Scientist: The target is Spore coat protein U from Gammaproteobacteria.

Target sequence: MNASRLRRCWPLLCLLPWGASGDTGVDDLSRTQAFTVNATLVNGCVLGSGTSDVSTFGTLSFGSRSSLDTAADVASNQGTGSVVLRCTPGTSVTLALGNGNNVTGSIASGRLLRNASTGETLLYQIYQDAGRTTVWGNGSNGGTVQAFSATGAVQEYKLYARLFASSTLPTAGNYSDSVLVTVTY

Starting minibinder: MTKKELKNFMHFFMYIPGDGFNAKELKEEMKKQILQQYKSEDDFDEEEFKQYLESLEKNDFFKKLEEKQ

Backbone model:
């Protein structure tokens, strides 16, 4: 059984929404600093949408396939792999993706899903755009970073992934990869 | 001003049908992958890593996969 879930402030900001601690006073005091929770005085980012969405950097699935004759294109959403964050307005932010666990050097030609039992791999790639023309990387690994100025609102950056076609179907099983996402601000 | 970093992991998954699929085993393999990558970082933050592992345990993706078994 799960222990109680921690529905706490974002790691960088231990700020409370208004109404915390059963406040019965009028919150129209010009200062609600005890209850309202924002990163208004320090540049900061928090990950996720602030809901029960604990999978914001979670898993993007290409599904179950018995044939690789055609490429499979998938895109993330909030809670199913999108990078979701909120940062202090005006903060310059970069989003970088590493190589994953199965490629050394450059991912310009693709990344690899790997079957841990057999060592077999499947070729895939992660793009910044729905047209799948701009490889998402770290700026030095064969893909480019995403950079933006934060608005103060929740911002979502979708992953557009492609599993490439293959004429050879490898051993049945799980094929997976984990990719480090680094948010710099 | 000093740059700050937040780190997290994105997982990618594909299944080729046959014997041997186990959502628990996939989850454990993904944990190994993130630990391996995270420990190669110069500034390993163990508390941040623990928070990510807790988030992964609660991920609805694995719950849905288990329901399909």
């Amino acid at each position: 059984m799960n222990a109680s879930r921690l529905r706490r402030c974002w790691p960088l900001l231990c700020l409370l929404p208004w109404g915390a601690s059963g406040d019965t006073g009028v919150d129209d005091l010009s200062r609600t600093q005890a209850f309202t929770v924002n990163a208004t005085l320090v540049n900061g980012c928090v990950l996720g949408s602030g809901t029960s969405d604990v999978s914001t950097f979670g898993t993007l699935s290409f599904g179950s396939r018995s044939s690789l004759d055609t490429a499979a294109d998938v895109a993330s959403n909030q809670g199913t792999g999108s990078v979701v964050l909120r940062c202090t307005p005006g903060t310059s932010v970069t989003l970088a993706l590493g190589n994953g666990n199965n490629v050394t050097g450059s991912i310009a030609s693709g990344r690899l899903l790997r079957n841990a039992s057999t060592g077999e791999t499947l070729l895939y790639q992660i793009y910044q755009d729905a047209g799948r023309t701009t490889v998402w990387g770290n700026g030095s690994n064969g893909g480019t970073v995403q950079a933006f100025s934060a608005t103060g609102a929740v911002q979502e950056y979708k992953l557009y992934a492609r599993l490439f076609a293959s004429s050879t179907l490898p051993t049945a099983g799980n094929y997976s990869d984990s990719v480090l996402v680094t948010v710099t601000y | 001003m000093t740059k700050k970093e937040l780190k997290n992991f994105m997982h990618f998954f594909m299944y080729i049908p046959g014997d041997g699929f186990n959502a628990k085993e996939l989850k454990e393999e993904m944990k190994k992958q993130i630990l391996q990558q995270y420990k190669s970082e110069d500034d390993f933050d163990e508390e941040e890593f623990k928070q990510y592992l807790e988030s992964l345990e609660k991920n609805d993706f694995f719950k849905k996969l288990e329901e399909k078994q």

Colleague: All structures and effects on binding here are computed, not measured, and reflect how a structure prediction model judges the interface.

Scientist: What happens with M to S at binder position 14 and Y to L at 52?

Colleague: That is a large predicted loss, with no reliable placement on the target. M14, in the binder's strand, originally rests against target F62, R65 and L163, while Y52, in the second helix, has no consistent contact. Small, polar serine may leave a largely hydrophobic site unfilled, though either substitution could be responsible.

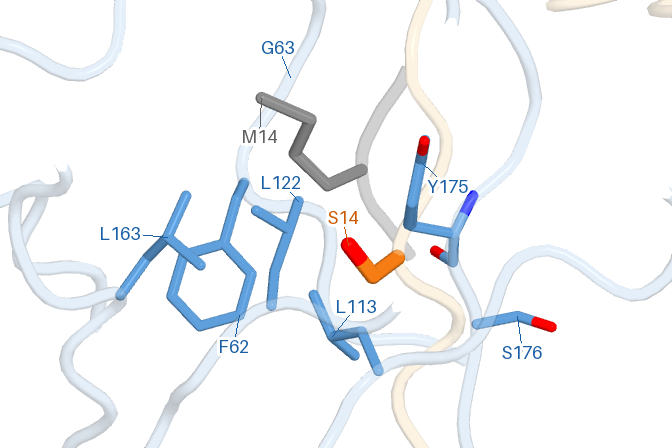
M to S at binder position 14, overlaid on the earlier pose near target F62, L163 and Y175, with the old side chain gray, the new one orange and target residues blue. Here and below, any dashes link polar atoms that lie close in one sampled model; the text counts only contacts that most of the models share.

Scientist: How about M to L at 10, Q to E at 36 and Q to N at 37?

Colleague: They are predicted to weaken binding. L10 keeps the strand's contacts with target F57, G81, L159 and V181. In the first helix, however, E36 loses a hydrogen bond to target N101, and the shorter N37 only grazes N101 and S178, to which glutamine hydrogen-bonds. Those missing bonds are the likelier cause.

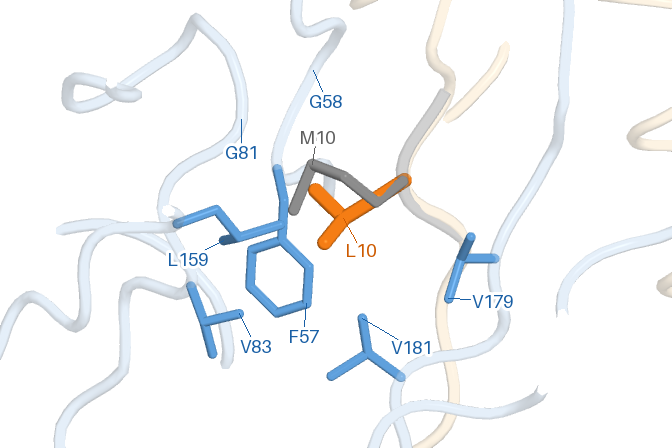
M to L at position 10, among target F57, L159, V179 and V181.

Scientist: And F to Y at 21 with K to T at 58?

Colleague: The pair is expected to hurt. Loop residue F21 leans on target N174, a contact the more polar tyrosine loses. Position 58, in the second helix, stays off the target either way. Binder M10 also loses touch with target F57 and G81, so the strand may sit less snugly.

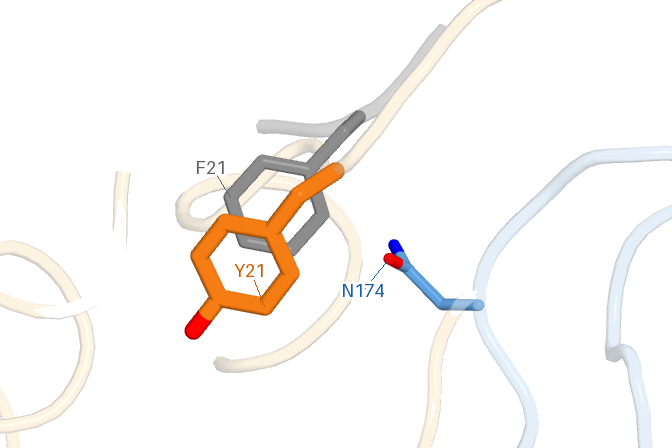
F to Y at position 21, with target N174.

Scientist: What about E to L at 29, Y to W at 52 and K to L at 58?

Colleague: This is expected to be a much weaker binder, and no dependable complex emerges. Of these helix residues, only E29 has a steady contact beforehand, with target A116. Swapping two charges for leucines and enlarging a ring might disturb the helices, but the contacts don't settle it.

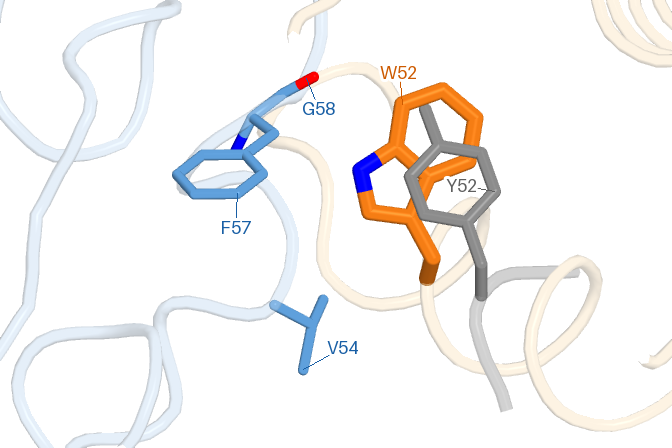
Y to W at position 52, overlaid on the earlier pose near target V54, F57 and G58.

Scientist: Suppose we change N to G at 8 and Q to I at 33.

Colleague: Predicted binding is about unchanged, so the start remains the working design. Glycine gives up side-chain contact with target F57 but keeps the backbone hydrogen bond to V181. In the first helix, isoleucine cannot make glutamine's hydrogen bonds to target S176 and S178. New backbone bonds from binder F9 to target S55 and F57 may compensate.

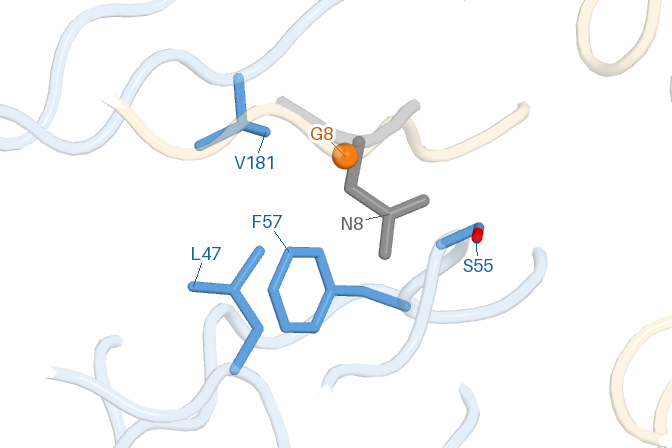
N to G at position 8, near target L47, S55, F57 and V181.

Scientist: What do M to I at 10 and L to Y at 65 do?

Colleague: They give a predicted gain and become the working design. I10 keeps methionine's contacts with target F57, G81, L159 and V181, and its beta-branched shape generally suits strands. Position 65, in the third helix, goes from no steady contact to brushing target S61, G63 and S64. Either could supply the benefit.

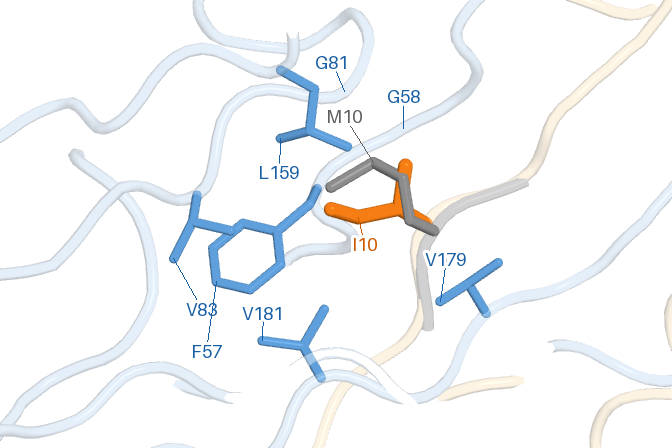
M to I at position 10, among target F57, L159, V179 and V181.

Scientist: From there, what about K to E at 3, E to R at 25 and Q to N at 33?

Colleague: Binding is predicted to weaken sharply, leaving the binder's placement uncertain. In the working design, K3 lies against target T184 and Y185 just before the strand, while helix residues E25 and Q33 hydrogen-bond to target S117 and S178, respectively. The earlier step with isoleucine suggests Q33's bonds can be spared, so the two charge reversals are also suspects.

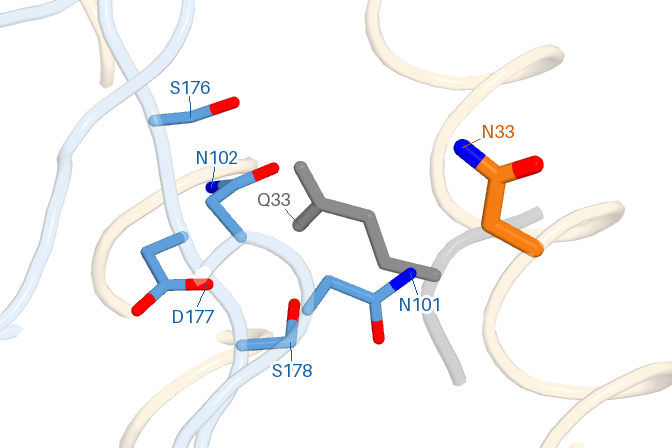
Q to N at position 33, overlaid on the earlier pose near target N101, S176, D177 and S178.

Scientist: And F to D at 9, F to M at 13 and E to F at 25?

Colleague: A large predicted loss, without a convincing bound arrangement. Strand residues F9 and F13 normally touch target L180 and N174, respectively, and E25 bonds to S117. Aspartate is a poor strand former and puts charge beside a leucine, making it a plausible but unproven cause.

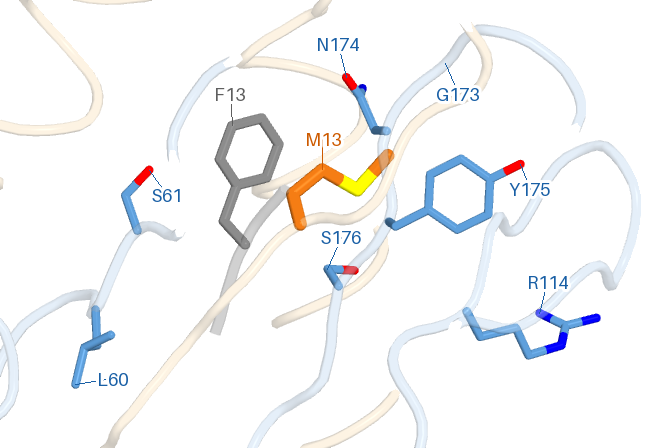
F to M at position 13, overlaid on the earlier pose near target L60, S61 and N174.

Scientist: How does N to I at 8 fare with Q to N at 37?

Colleague: It is expected to hurt badly, and the model cannot dock it with confidence. Here binder N8 touches target L47 and F57 and hydrogen-bonds to the backbone of S55, while Q37 bonds to target N101 and S178. Glycine seemed tolerable at 8, so isoleucine may crowd the site. Shortening Q37 has also now accompanied two predicted losses.

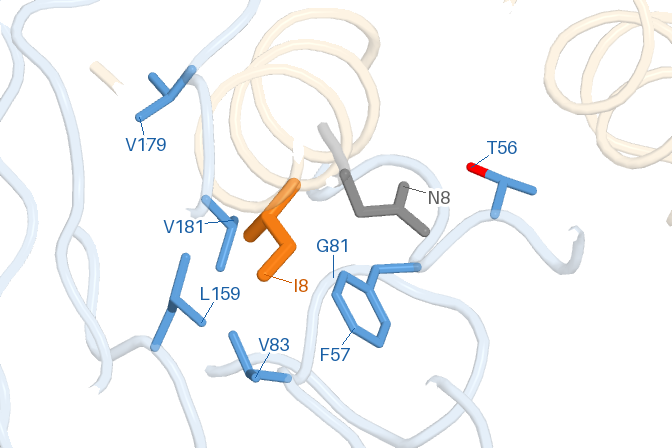
N to I at position 8, overlaid on the earlier pose near target T56, F57 and V181.

Scientist: What about F to L at 9 and F to Y at 21?

Colleague: Though chemically mild, they are predicted to weaken binding greatly, and no trustworthy pose remains. The original rings contact target L180 and N174, respectively. They may also support the binder's own fold, but those few contacts don't explain so large an effect.

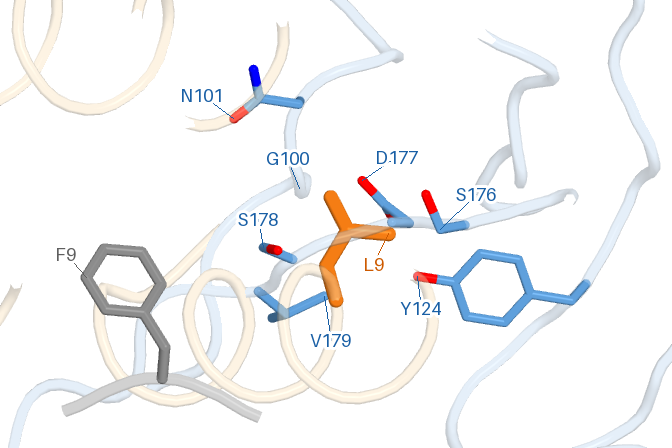
F to L at position 9, overlaid on the earlier pose near target D177, S178 and V179.

Scientist: What if the only substitution is M to F at 14?

Colleague: There is no real predicted change, and it isn't kept. The ring retains target F62, R65 and L163 and adds G63, S64, L68 and L122, so the site seems to have room. Meanwhile binder Q37 loses its hydrogen bond to target N101. More contact need not mean stronger predicted binding.

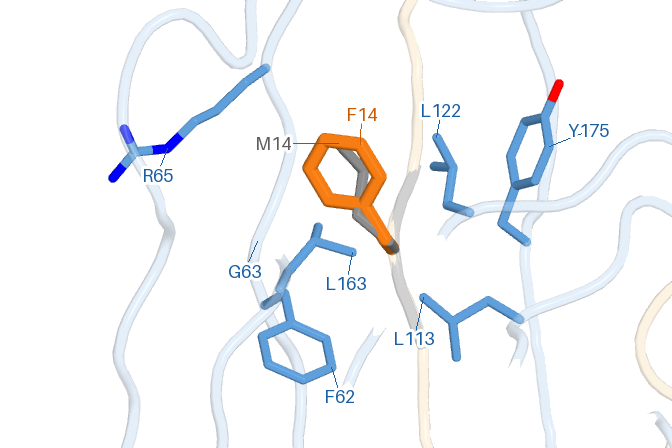
M to F at position 14, among target F62, R65, L122 and L163.

Scientist: And I to A at 16 with G to F at 20?

Colleague: That is expected to be a far weaker binder, with no settled position on the target. I16 ends the strand, nestled against target L169, P170, A172 and Y175, and alanine would fill much less of that space. G20 makes no steady contact, but replacing a loop glycine could strain the backbone.

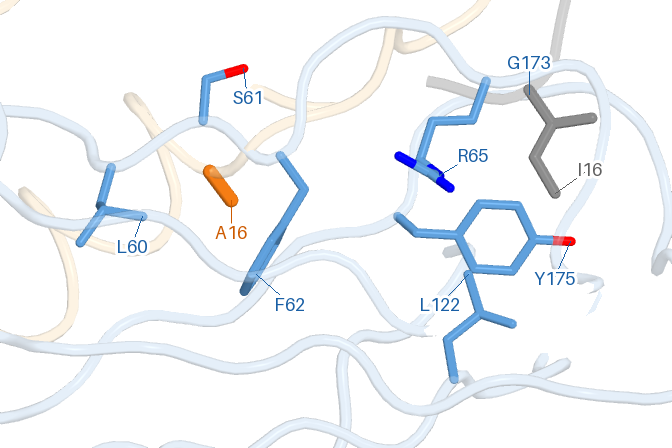
I to A at position 16, overlaid on the earlier pose near target G173 and Y175.

Scientist: What happens with M to F at 14, M to F at 30 and F to L at 61?

Colleague: Together they are predicted to strengthen binding, and all enter the working design. F14 makes the same wider contacts as before. In the first helix, F30 rests on target S176, where methionine only skims S178. Loop residue L61 keeps contact with target T59 and adds a backbone hydrogen bond to it. Since F14 alone was neutral, the gain probably needs at least one of the others.

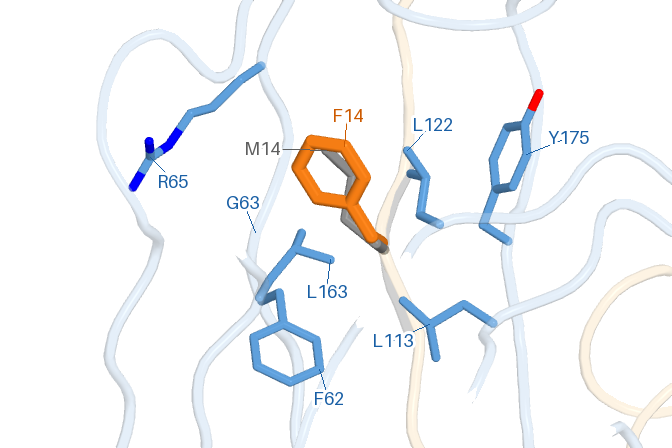
M to F at position 14, with target F62, G63, L122, L163 and Y175.

Scientist: How about I to T at 16 and E to A at 29?

Colleague: That brings a large predicted loss, and the binder sits differently. T16 merely grazes target A172, losing isoleucine's hydrophobic contacts and its backbone bond to G173. Binder A29 no longer reaches target A116. Both smaller residues at 16 accompany large losses, suggesting an anchor, although neither appears alone.

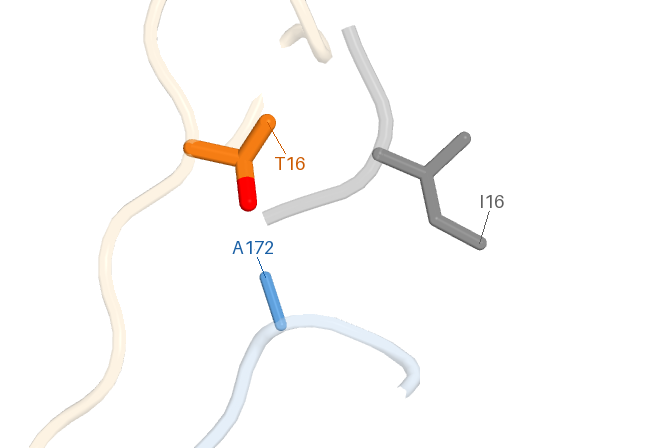
I to T at position 16 near target A172, with the old binder overlaid on the new pose.

Scientist: And E to R at 5?

Colleague: It is expected to help and is carried forward. Early in the strand, glutamate touches target T182 and T184, whereas arginine touches only T182. Binder N8 regains its hydrogen bond to the backbone of target S55, but F9 loses one to F57. The substitution is isolated, yet these contacts don't clearly explain the gain.

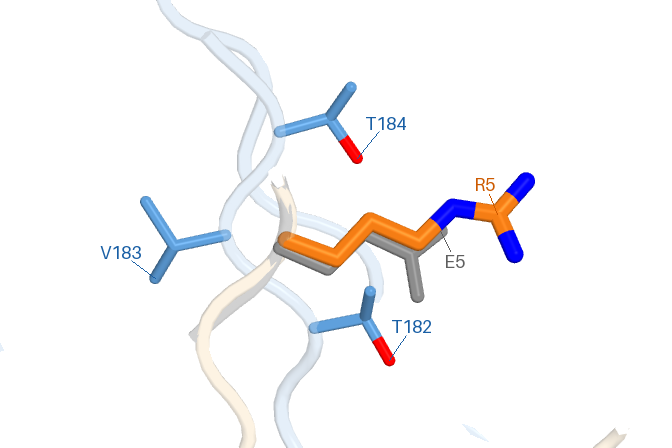
E to R at position 5, beside target T182, V183 and T184.

Scientist: Which design comes out best overall?

Colleague: That one, with a confidently modelled interface and a large predicted gain over the start. It carries R5, I10, F14, F30, L61 and Y65.

Final sequence: MTKKRLKNFIHFFFYIPGDGFNAKELKEEFKKQILQQYKSEDDFDEEEFKQYLESLEKNDLFKKYEEKQ

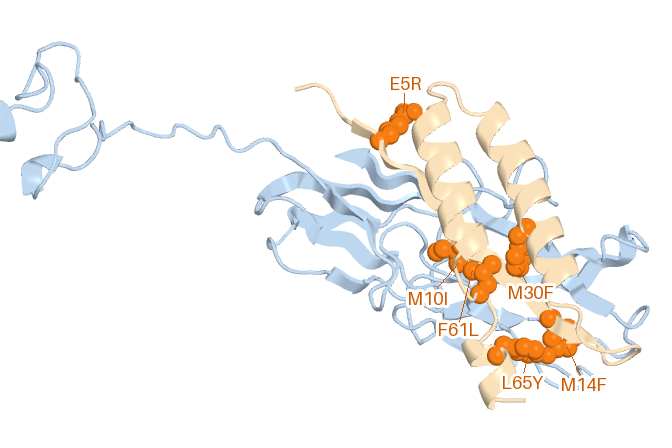
The final complex, with the target pale blue, the binder pale orange and side chains that differ from the start as orange spheres.

Scientist: So what does this target want from a binder?

Colleague: The predictions favor a long strand, binder positions 4 to 16, pairing through its backbone with target G173 to Y185 on one side and G58 to R65 on the other. Its hydrophobic L6, I10, F12, F14 and I16 fill the groove between, though 6 and 12 were never varied. Methionine or phenylalanine suits 14, and arginine is preferred over glutamate at 5.

Around that core, they favor keeping phenylalanines at binder positions 9 and 21, and glutamines at 36 and 37 within reach of target N101. They argue against small residues at 14 or 16, shortening 37, and reversing the charges at 3 and 25, with the caution that each of those came alongside other substitutions.